# A nanobody against an AsnC family regulator

A proline sits in a loop between a helix and a strand of the target, an AsnC family transcriptional regulator from Roseobacteraceae. The starting nanobody gathers around it.

Target: MTTCVFIQIRCKPGTTYRVAEEIALKEIHSELHSTSGEYDLLMKLYVPSGEDVGKYINDRLLDIPEIERTLTTLTFKAF

Starting nanobody: QVKLQESGGGLVQPGGSLRLSCASSVPLSSLSNVGWYRQAPGKQRELVAGINYDGTTTYADSVKGRFTISRDDAKNTVFLQMNSLTTEDTAVYYCNAVKVEDLEQTRYWGQGTQVTVSS

Predicted structure:
């Protein structure tokens, strides 16, 4: 019924915690972590079946201007 | 890379009008959303208006009925018509675009154009 995806999120410098707070208000993720490296946050969420994954995510993150870039990783099977 | 160039800002009296333009270096059809944010001194950058690839528009409550966003795909340009301006509209206005390629989303900003409403 749902597709699990992971999203790496790069934020404008100095805004990571504010972005995380805005994402929390949307109540869409199952997990949200700060990370090291090129990206600042890693989000796990489930996309309802029948939804376009890209559109689903874009519609929910579009209004957070401090998000500079995202990279979505699709998953196929949990073990 | 998407490059965005704003124009049309300036000084205007209360009650006046301005039209902002945002020229894109790529076809607007390749962008999922293009819009305008503004930032007044000491304030957070806030959404003013946006237009999706399918033509759907969004406006902040503070500008509804006074501002109109539109696009001209042949000119790769998005416009913001601003009417009935007040001093509360004074800010730097930034063009913003979101491009989605496969599983990546990237946000691009212009350099900003100053709008000043004063008598």
């Amino acid at each position: 019924m749902t597709t699990c995806v992971f999203i790496q999120i790069r934020c404008k410098p100095g805004t990571t915690y504010r972005v995380a707070e805005e994402i929390a208000l949307k109540e869409i993720h199952s997990e949200l972590h700060s990370t090291s490296g090129e990206y600042d946050l890693l989000m796990k969420l489930y996309v309802p079946s029948g939804e376009d994954v890209g559109k689903y995510i874009n519609d929910r993150l579009l209004d957070i201007p401090e998000i500079e870039r995202t990279l979505t990783t699709l998953t196929f099977k949990a073990f | 890379q998407v490059k965005l160039q704003e124009s049309g800002g300036g000084l205007v009296q209360p009650g006046g009008s301005l039209r902002l333009s945002c020229a894109s270096s790529v076809p607007l059809s390749s962008l999922s959303n293009v819009g305008w944010y503004r930032q007044a001194p000491g304030k957070q950058r806030e959404l003013v208006a946006g237009i999706n690839y399918d033509g759907t528009t969004t406006y902040a409550d503070s500008v509804k009925g006074r501002f109109t966003i539109s696009r001209d795909d042949a000119k790769n340009t998005v416009f913001l018509q601003m009417n009935s301006l007040t001093t509360e509209d004074t800010a730097v206005y930034y063009c913003n675009a979101v491009k989605v390629e496969d599983l990546e989303q990237t946000r691009y900003w212009g350099q900003g154009t100053q709008v000043t409403v004063s008598s």

No design here has been made or assayed; structures and outcomes alike are computed. Numbering is sequential along each chain, not by an antibody scheme.

The proline, P65, touches the binder's Y37, R107 and W109, while the target's L62 meets binder N33 and V98. In the binder's CDR3 loop, L103, Q105 and R107 pair backbone to backbone with the target's T72, T70 and E68, like neighboring strands in a sheet.

## L103N, E104T

Making L103N and E104T lowers predicted binding. Asparagine keeps the backbone pairing and adds a hydrogen bond to the target's T72, but loses leucine's contact with L74. Threonine still touches the target's R69 but cannot form glutamate's salt bridge. Either loss could be responsible.

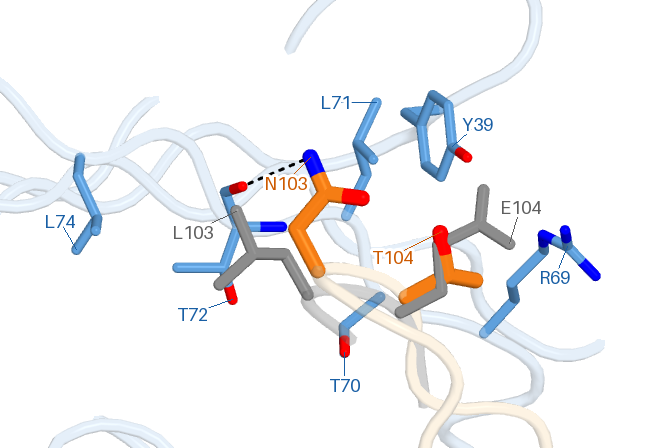
L103N and E104T by the target's R69, T72 and L74, with old side chains gray, new ones orange and target residues blue. Throughout, dashed lines are the polar contacts of just the one model drawn; a bond that most other predictions lack is treated as absent in the text.

## S32N, N33V, L103F

The predicted effect of S32N, N33V and L103F is a reduction in binding. No reliable pose emerges, so the new contacts are unknown. The ring may be too bulky where leucine lay against the target's T72 and L74, but the CDR1 edits could also matter.

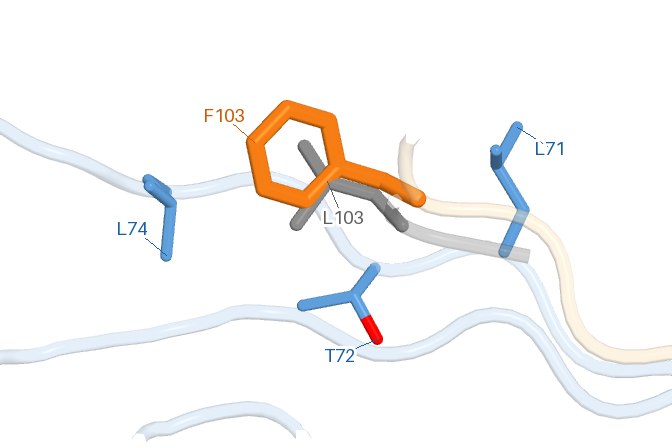
L103F beside the target's T72 and L74.

## V100S, E104D, T106L, R107I

V100S, E104D, T106L and R107I yield a binder expected to grip less firmly. Its placement is uncertain. Isoleucine cannot reproduce arginine's side-chain hydrogen bonds to the target backbone at L62 and I67, and aspartate has less reach toward R69.

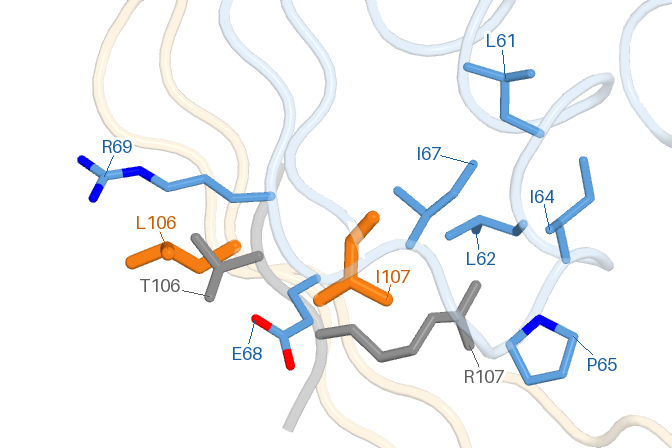
R107I and T106L near the target's L62, I67 and R69.

## L103R, R107H

The L103R, R107H variant is predicted to bind far worse and has no settled pose. It puts a charge by the target's nonpolar L74, and histidine is probably too short to replace arginine at the loop.

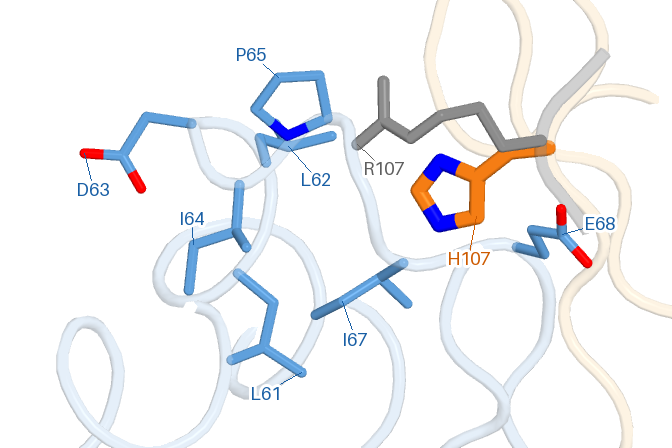
R107H by the target's L62, P65 and I67.

## Q105W, T106I

Swapping in Q105W and T106I leaves a stronger predicted binder. Glutamine contributed only backbone pairing with the target's T70. Tryptophan keeps that, lies against N58, I67, R69 and T70, and hydrogen-bonds to N58. Its broad ring seems to bridge helix and strand while offering a polar NH. Isoleucine rests on the target's R69, which threonine only grazed. Both edits are carried forward.

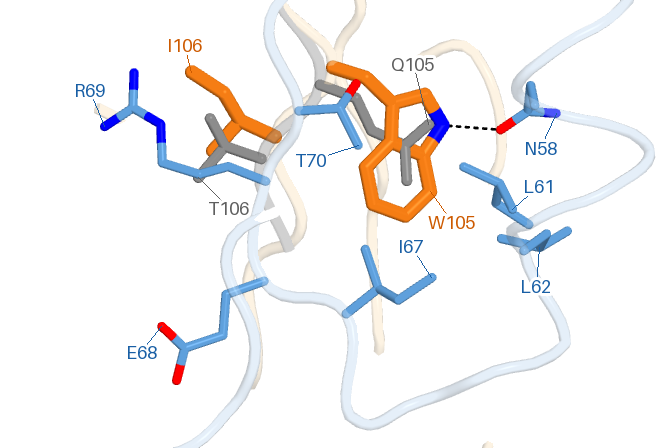
Q105W and T106I among the target's N58, I67, R69 and T70.

## L103G, I106L

Here L103G and I106L sharply lower computed binding, leaving no dependable pose. Glycine removes the side chain covering the target's T72 and L74 and may loosen the paired strand. Leucine also reshapes the group facing R69.

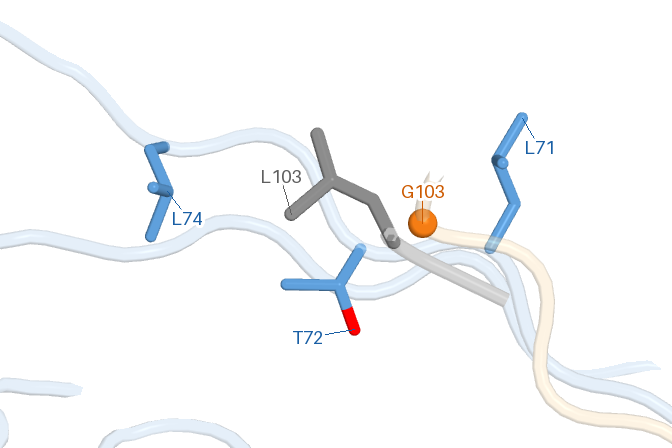
L103G by the target's T72 and L74.

## N52D, V100I

With N52D and V100I, predicted binding goes up. Valine touched the target's G54; the longer isoleucine rests on N58, and binder W105 gains contact with L62. Position 52 has no steady target contact either way, so better packing on the helix is the likelier cause. Both edits stay.

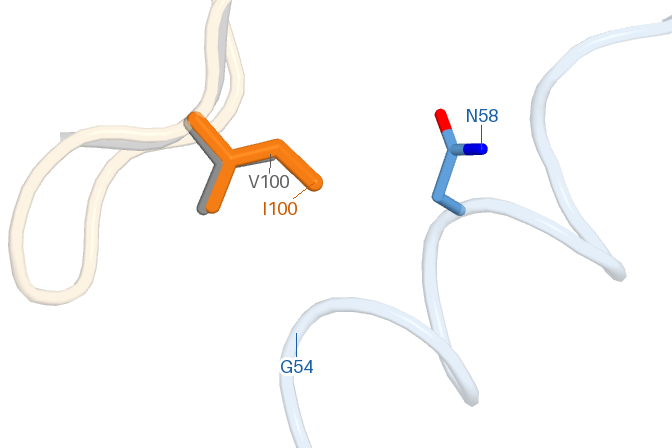
V100I beside the target's G54 and N58.

## I100A, L103R, I106A, R107K

The computed effect of I100A, L103R, I106A and R107K is a large drop in binding. The pose is unresolved. The alanines trim side chains that met the target's N58 and R69. Lysine keeps the charge but lacks arginine's forked tip, which by now bonds to the target backbone at I64 as well as L62 and I67.

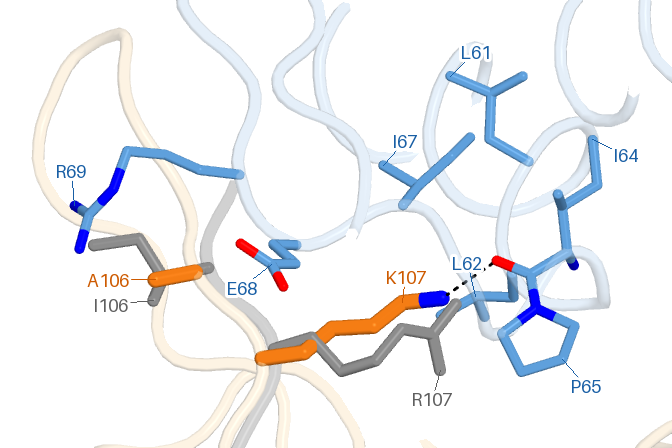
R107K and I106A near the target's L62, I64, I67 and R69.

## D54G, T57L, V98I

D54G, T57L and V98I yield a binder predicted to hold more firmly. Isoleucine, like valine, sits on the target's L62 and may fill the space better. Binder N33 gains a hydrogen bond to the target's N58, while W105 loses touch with L62. The CDR2 edits make no steady target contact, and the credit cannot be divided. All three are kept.

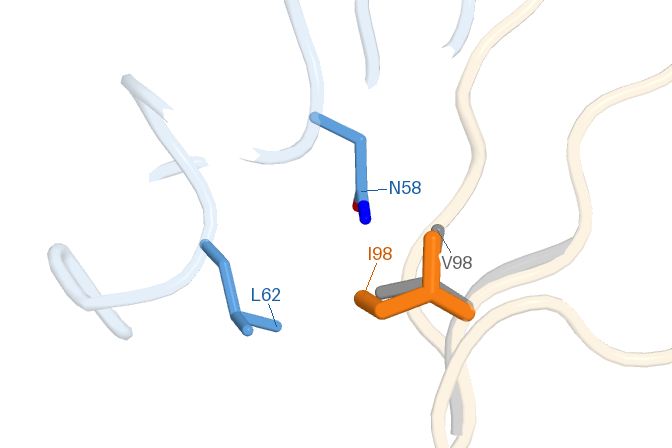
V98I by the target's N58 and L62.

## S32L, L103I, I106D, R107V

The S32L, L103I, I106D, R107V variant is expected to bind far worse. No convincing pose is found. Valine offers the target's loop no side-chain hydrogen bonds, and any attraction between aspartate and the target's R69 fails to rescue the combination.

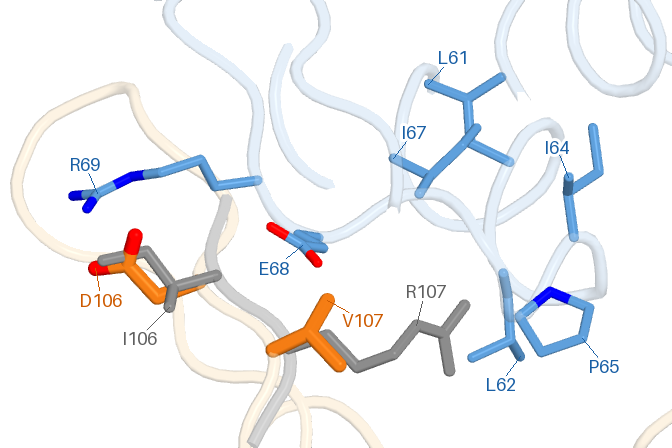
R107V and I106D, laid onto the earlier design's pose, near the target's P65, I67 and R69.

## S32D, I98L, L103M

Swapping in S32D, I98L and L103M leaves a much weaker predicted binder with no clear pose. The residues facing the target's L62 and L74 stay nonpolar, so their shape may matter, though the new charge near the target's N58 could also be responsible.

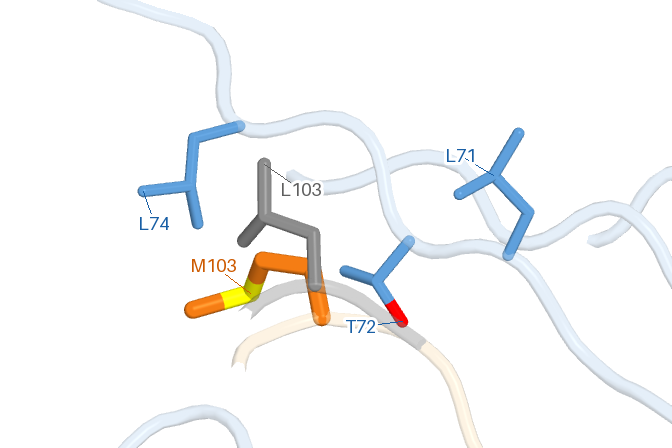
L103M beside the target's T72 and L74.

## W105L, I106V, R107H

Here W105L, I106V and R107H greatly reduce modelled binding. The binder cannot be placed reliably. Each side chain shrinks, plausibly weakening the hold on the target's N58, R69 and loop backbone at once.

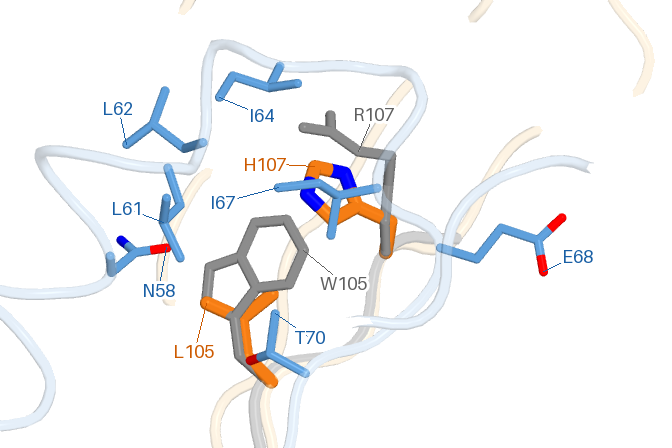
W105L and R107H near the target's N58, L62, I67 and T70.

## N33S, L103V, E104N, R107E

With N33S, L103V, E104N and R107E, predicted binding falls steeply. The pose is indeterminate. Asparagine cannot form a salt bridge with the target's R69, and glutamate would offer a negative charge to backbone oxygens that need hydrogen-bond donors.

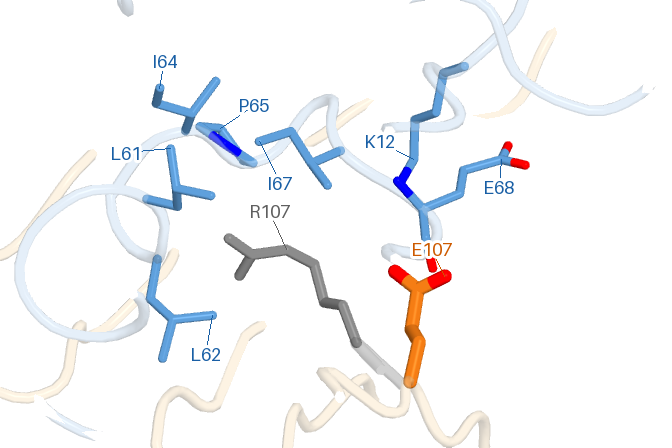
R107E by the target's L62, I64 and I67.

## S32T, L103V, W105H, R107M

The predicted effect of S32T, L103V, W105H and R107M is a severe loss of binding. No trustworthy pose remains. Histidine offers less surface than tryptophan, and methionine is long but cannot donate hydrogen bonds to the target's loop.

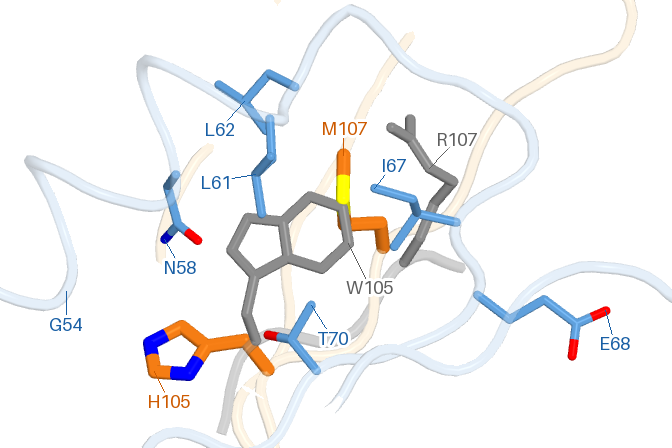
W105H and R107M near the target's N58, L62 and I67.

## L31F, T58I, W105M, I106T

L31F, T58I, W105M and I106T yield a binder expected to grip less firmly. Methionine keeps the backbone pairing and touches the target's L62 and T70, but gives up N58, I67 and R69. Threonine only brushes E68 and R69. Binder N33 loses its contacts, and I100 leaves the target's G54. With positions 31 and 58 of the binder making no steady contact, thinner CDR3 packing probably explains the decline.

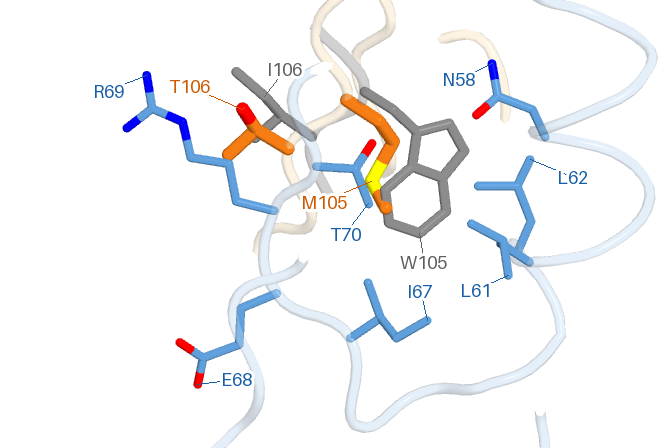
W105M and I106T among the target's N58, L62, R69 and T70.

## S32G, I100L

The S32G, I100L variant is predicted to bind far worse. Leucine keeps isoleucine's contact with the target's N58 but loses the one with G54, which the best design so far also makes. Glycine loses serine's faint touch on N58. These small changes do not explain so large a fall.

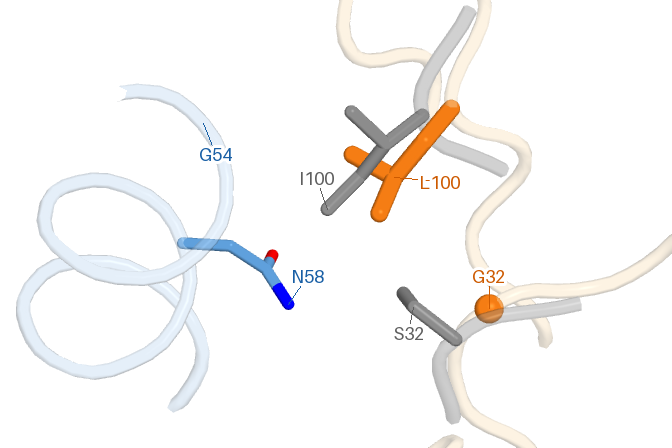
I100L and S32G by the target's G54 and N58.

## L103H, W105L

Swapping in L103H and W105L leaves a far weaker predicted binder. Both keep their backbone pairing, but histidine misses the target's L74. Leucine still touches the target's N58 but loses the hydrogen bond there and the packing on I67, R69 and T70. Strand pairing alone appears insufficient.

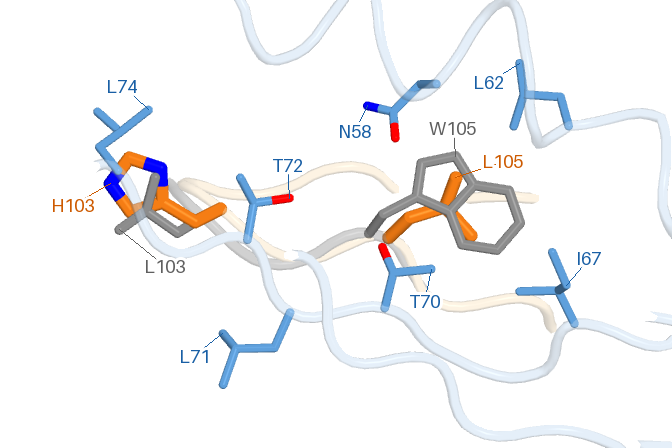
W105L and L103H along the target's N58, T70, T72 and L74.

## E104Q, R107I

Here E104Q and R107I markedly lower computed binding, and the pose is uncertain. Both remove a charge: glutamine forfeits the salt bridge to the target's R69, and isoleucine cannot bond to the loop as arginine did.

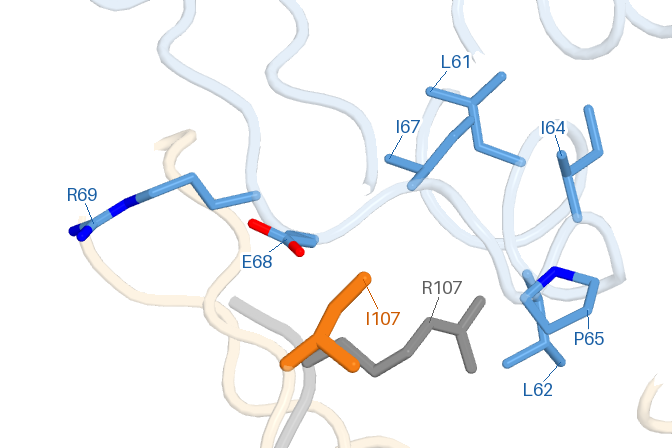
R107I, laid onto the earlier design's pose, by the target's L62, I64 and I67.

## L31F, S32N, V34L, Y53S

With L31F, S32N, V34L and Y53S, predicted binding rises. Asparagine skims the target's N58 as serine did, and the others make no steady target contact, so the contacts do not explain the gain. All four are kept.

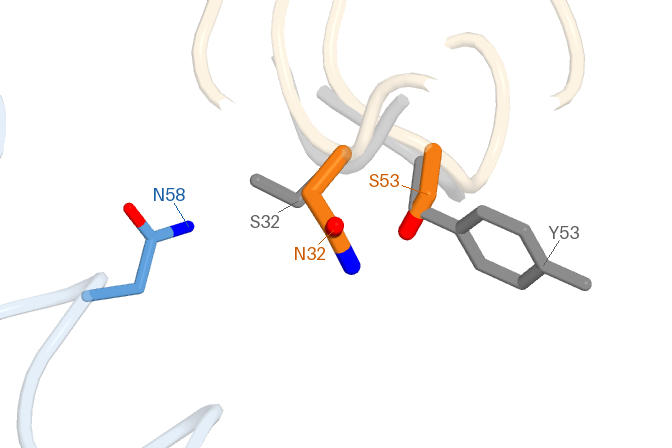
S32N and Y53S with the target's N58.

## What this target wants from a binder

That last variant is the best overall, with a confidently modelled interface and far better predicted binding than the start. It carries L31F, S32N, V34L, N52D, Y53S, D54G, T57L, V98I, V100I, Q105W and T106I.

Final nanobody: QVKLQESGGGLVQPGGSLRLSCASSVPLSSFNNLGWYRQAPGKQRELVAGIDSGGTLTYADSVKGRFTISRDDAKNTVFLQMNSLTTEDTAVYYCNAIKIEDLEWIRYWGQGTQVTVSS

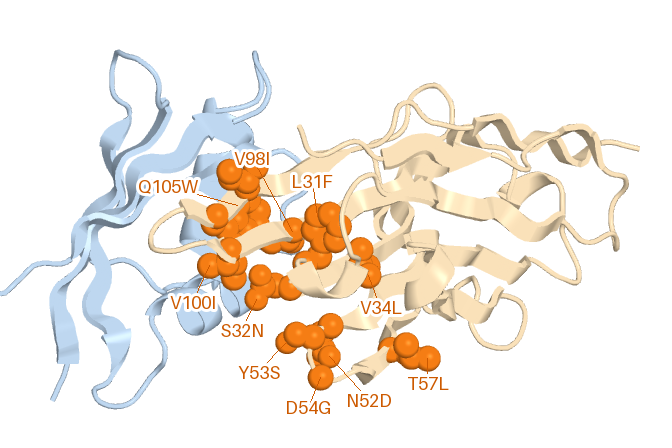
The final complex, target pale blue and binder pale orange, with side chains changed from the start as orange spheres.

The predictions favor a CDR3 that pairs with the target's strand and adds well-fitted side chains: leucine at 103 over T72 and L74, glutamate at 104 for R69, tryptophan at 105 spanning N58 to T70, and arginine at 107 bonding to the loop backbone. They also favor isoleucines at 98, 100 and 106, against the target's L62, helix and R69 respectively. Binder N33 hydrogen-bonds to the target's N58, and Y37 and W109 flank P65. One possible liability remains in binder R45, close to the target's like-charged K12.

The predictions argue against shrinking W105, removing the charge at 104, or replacing L103 or R107, even with similar residues. Every variant that changes R107 loses a reliable pose. No edit was tried alone, however, so each of these preferences is inferred from combinations.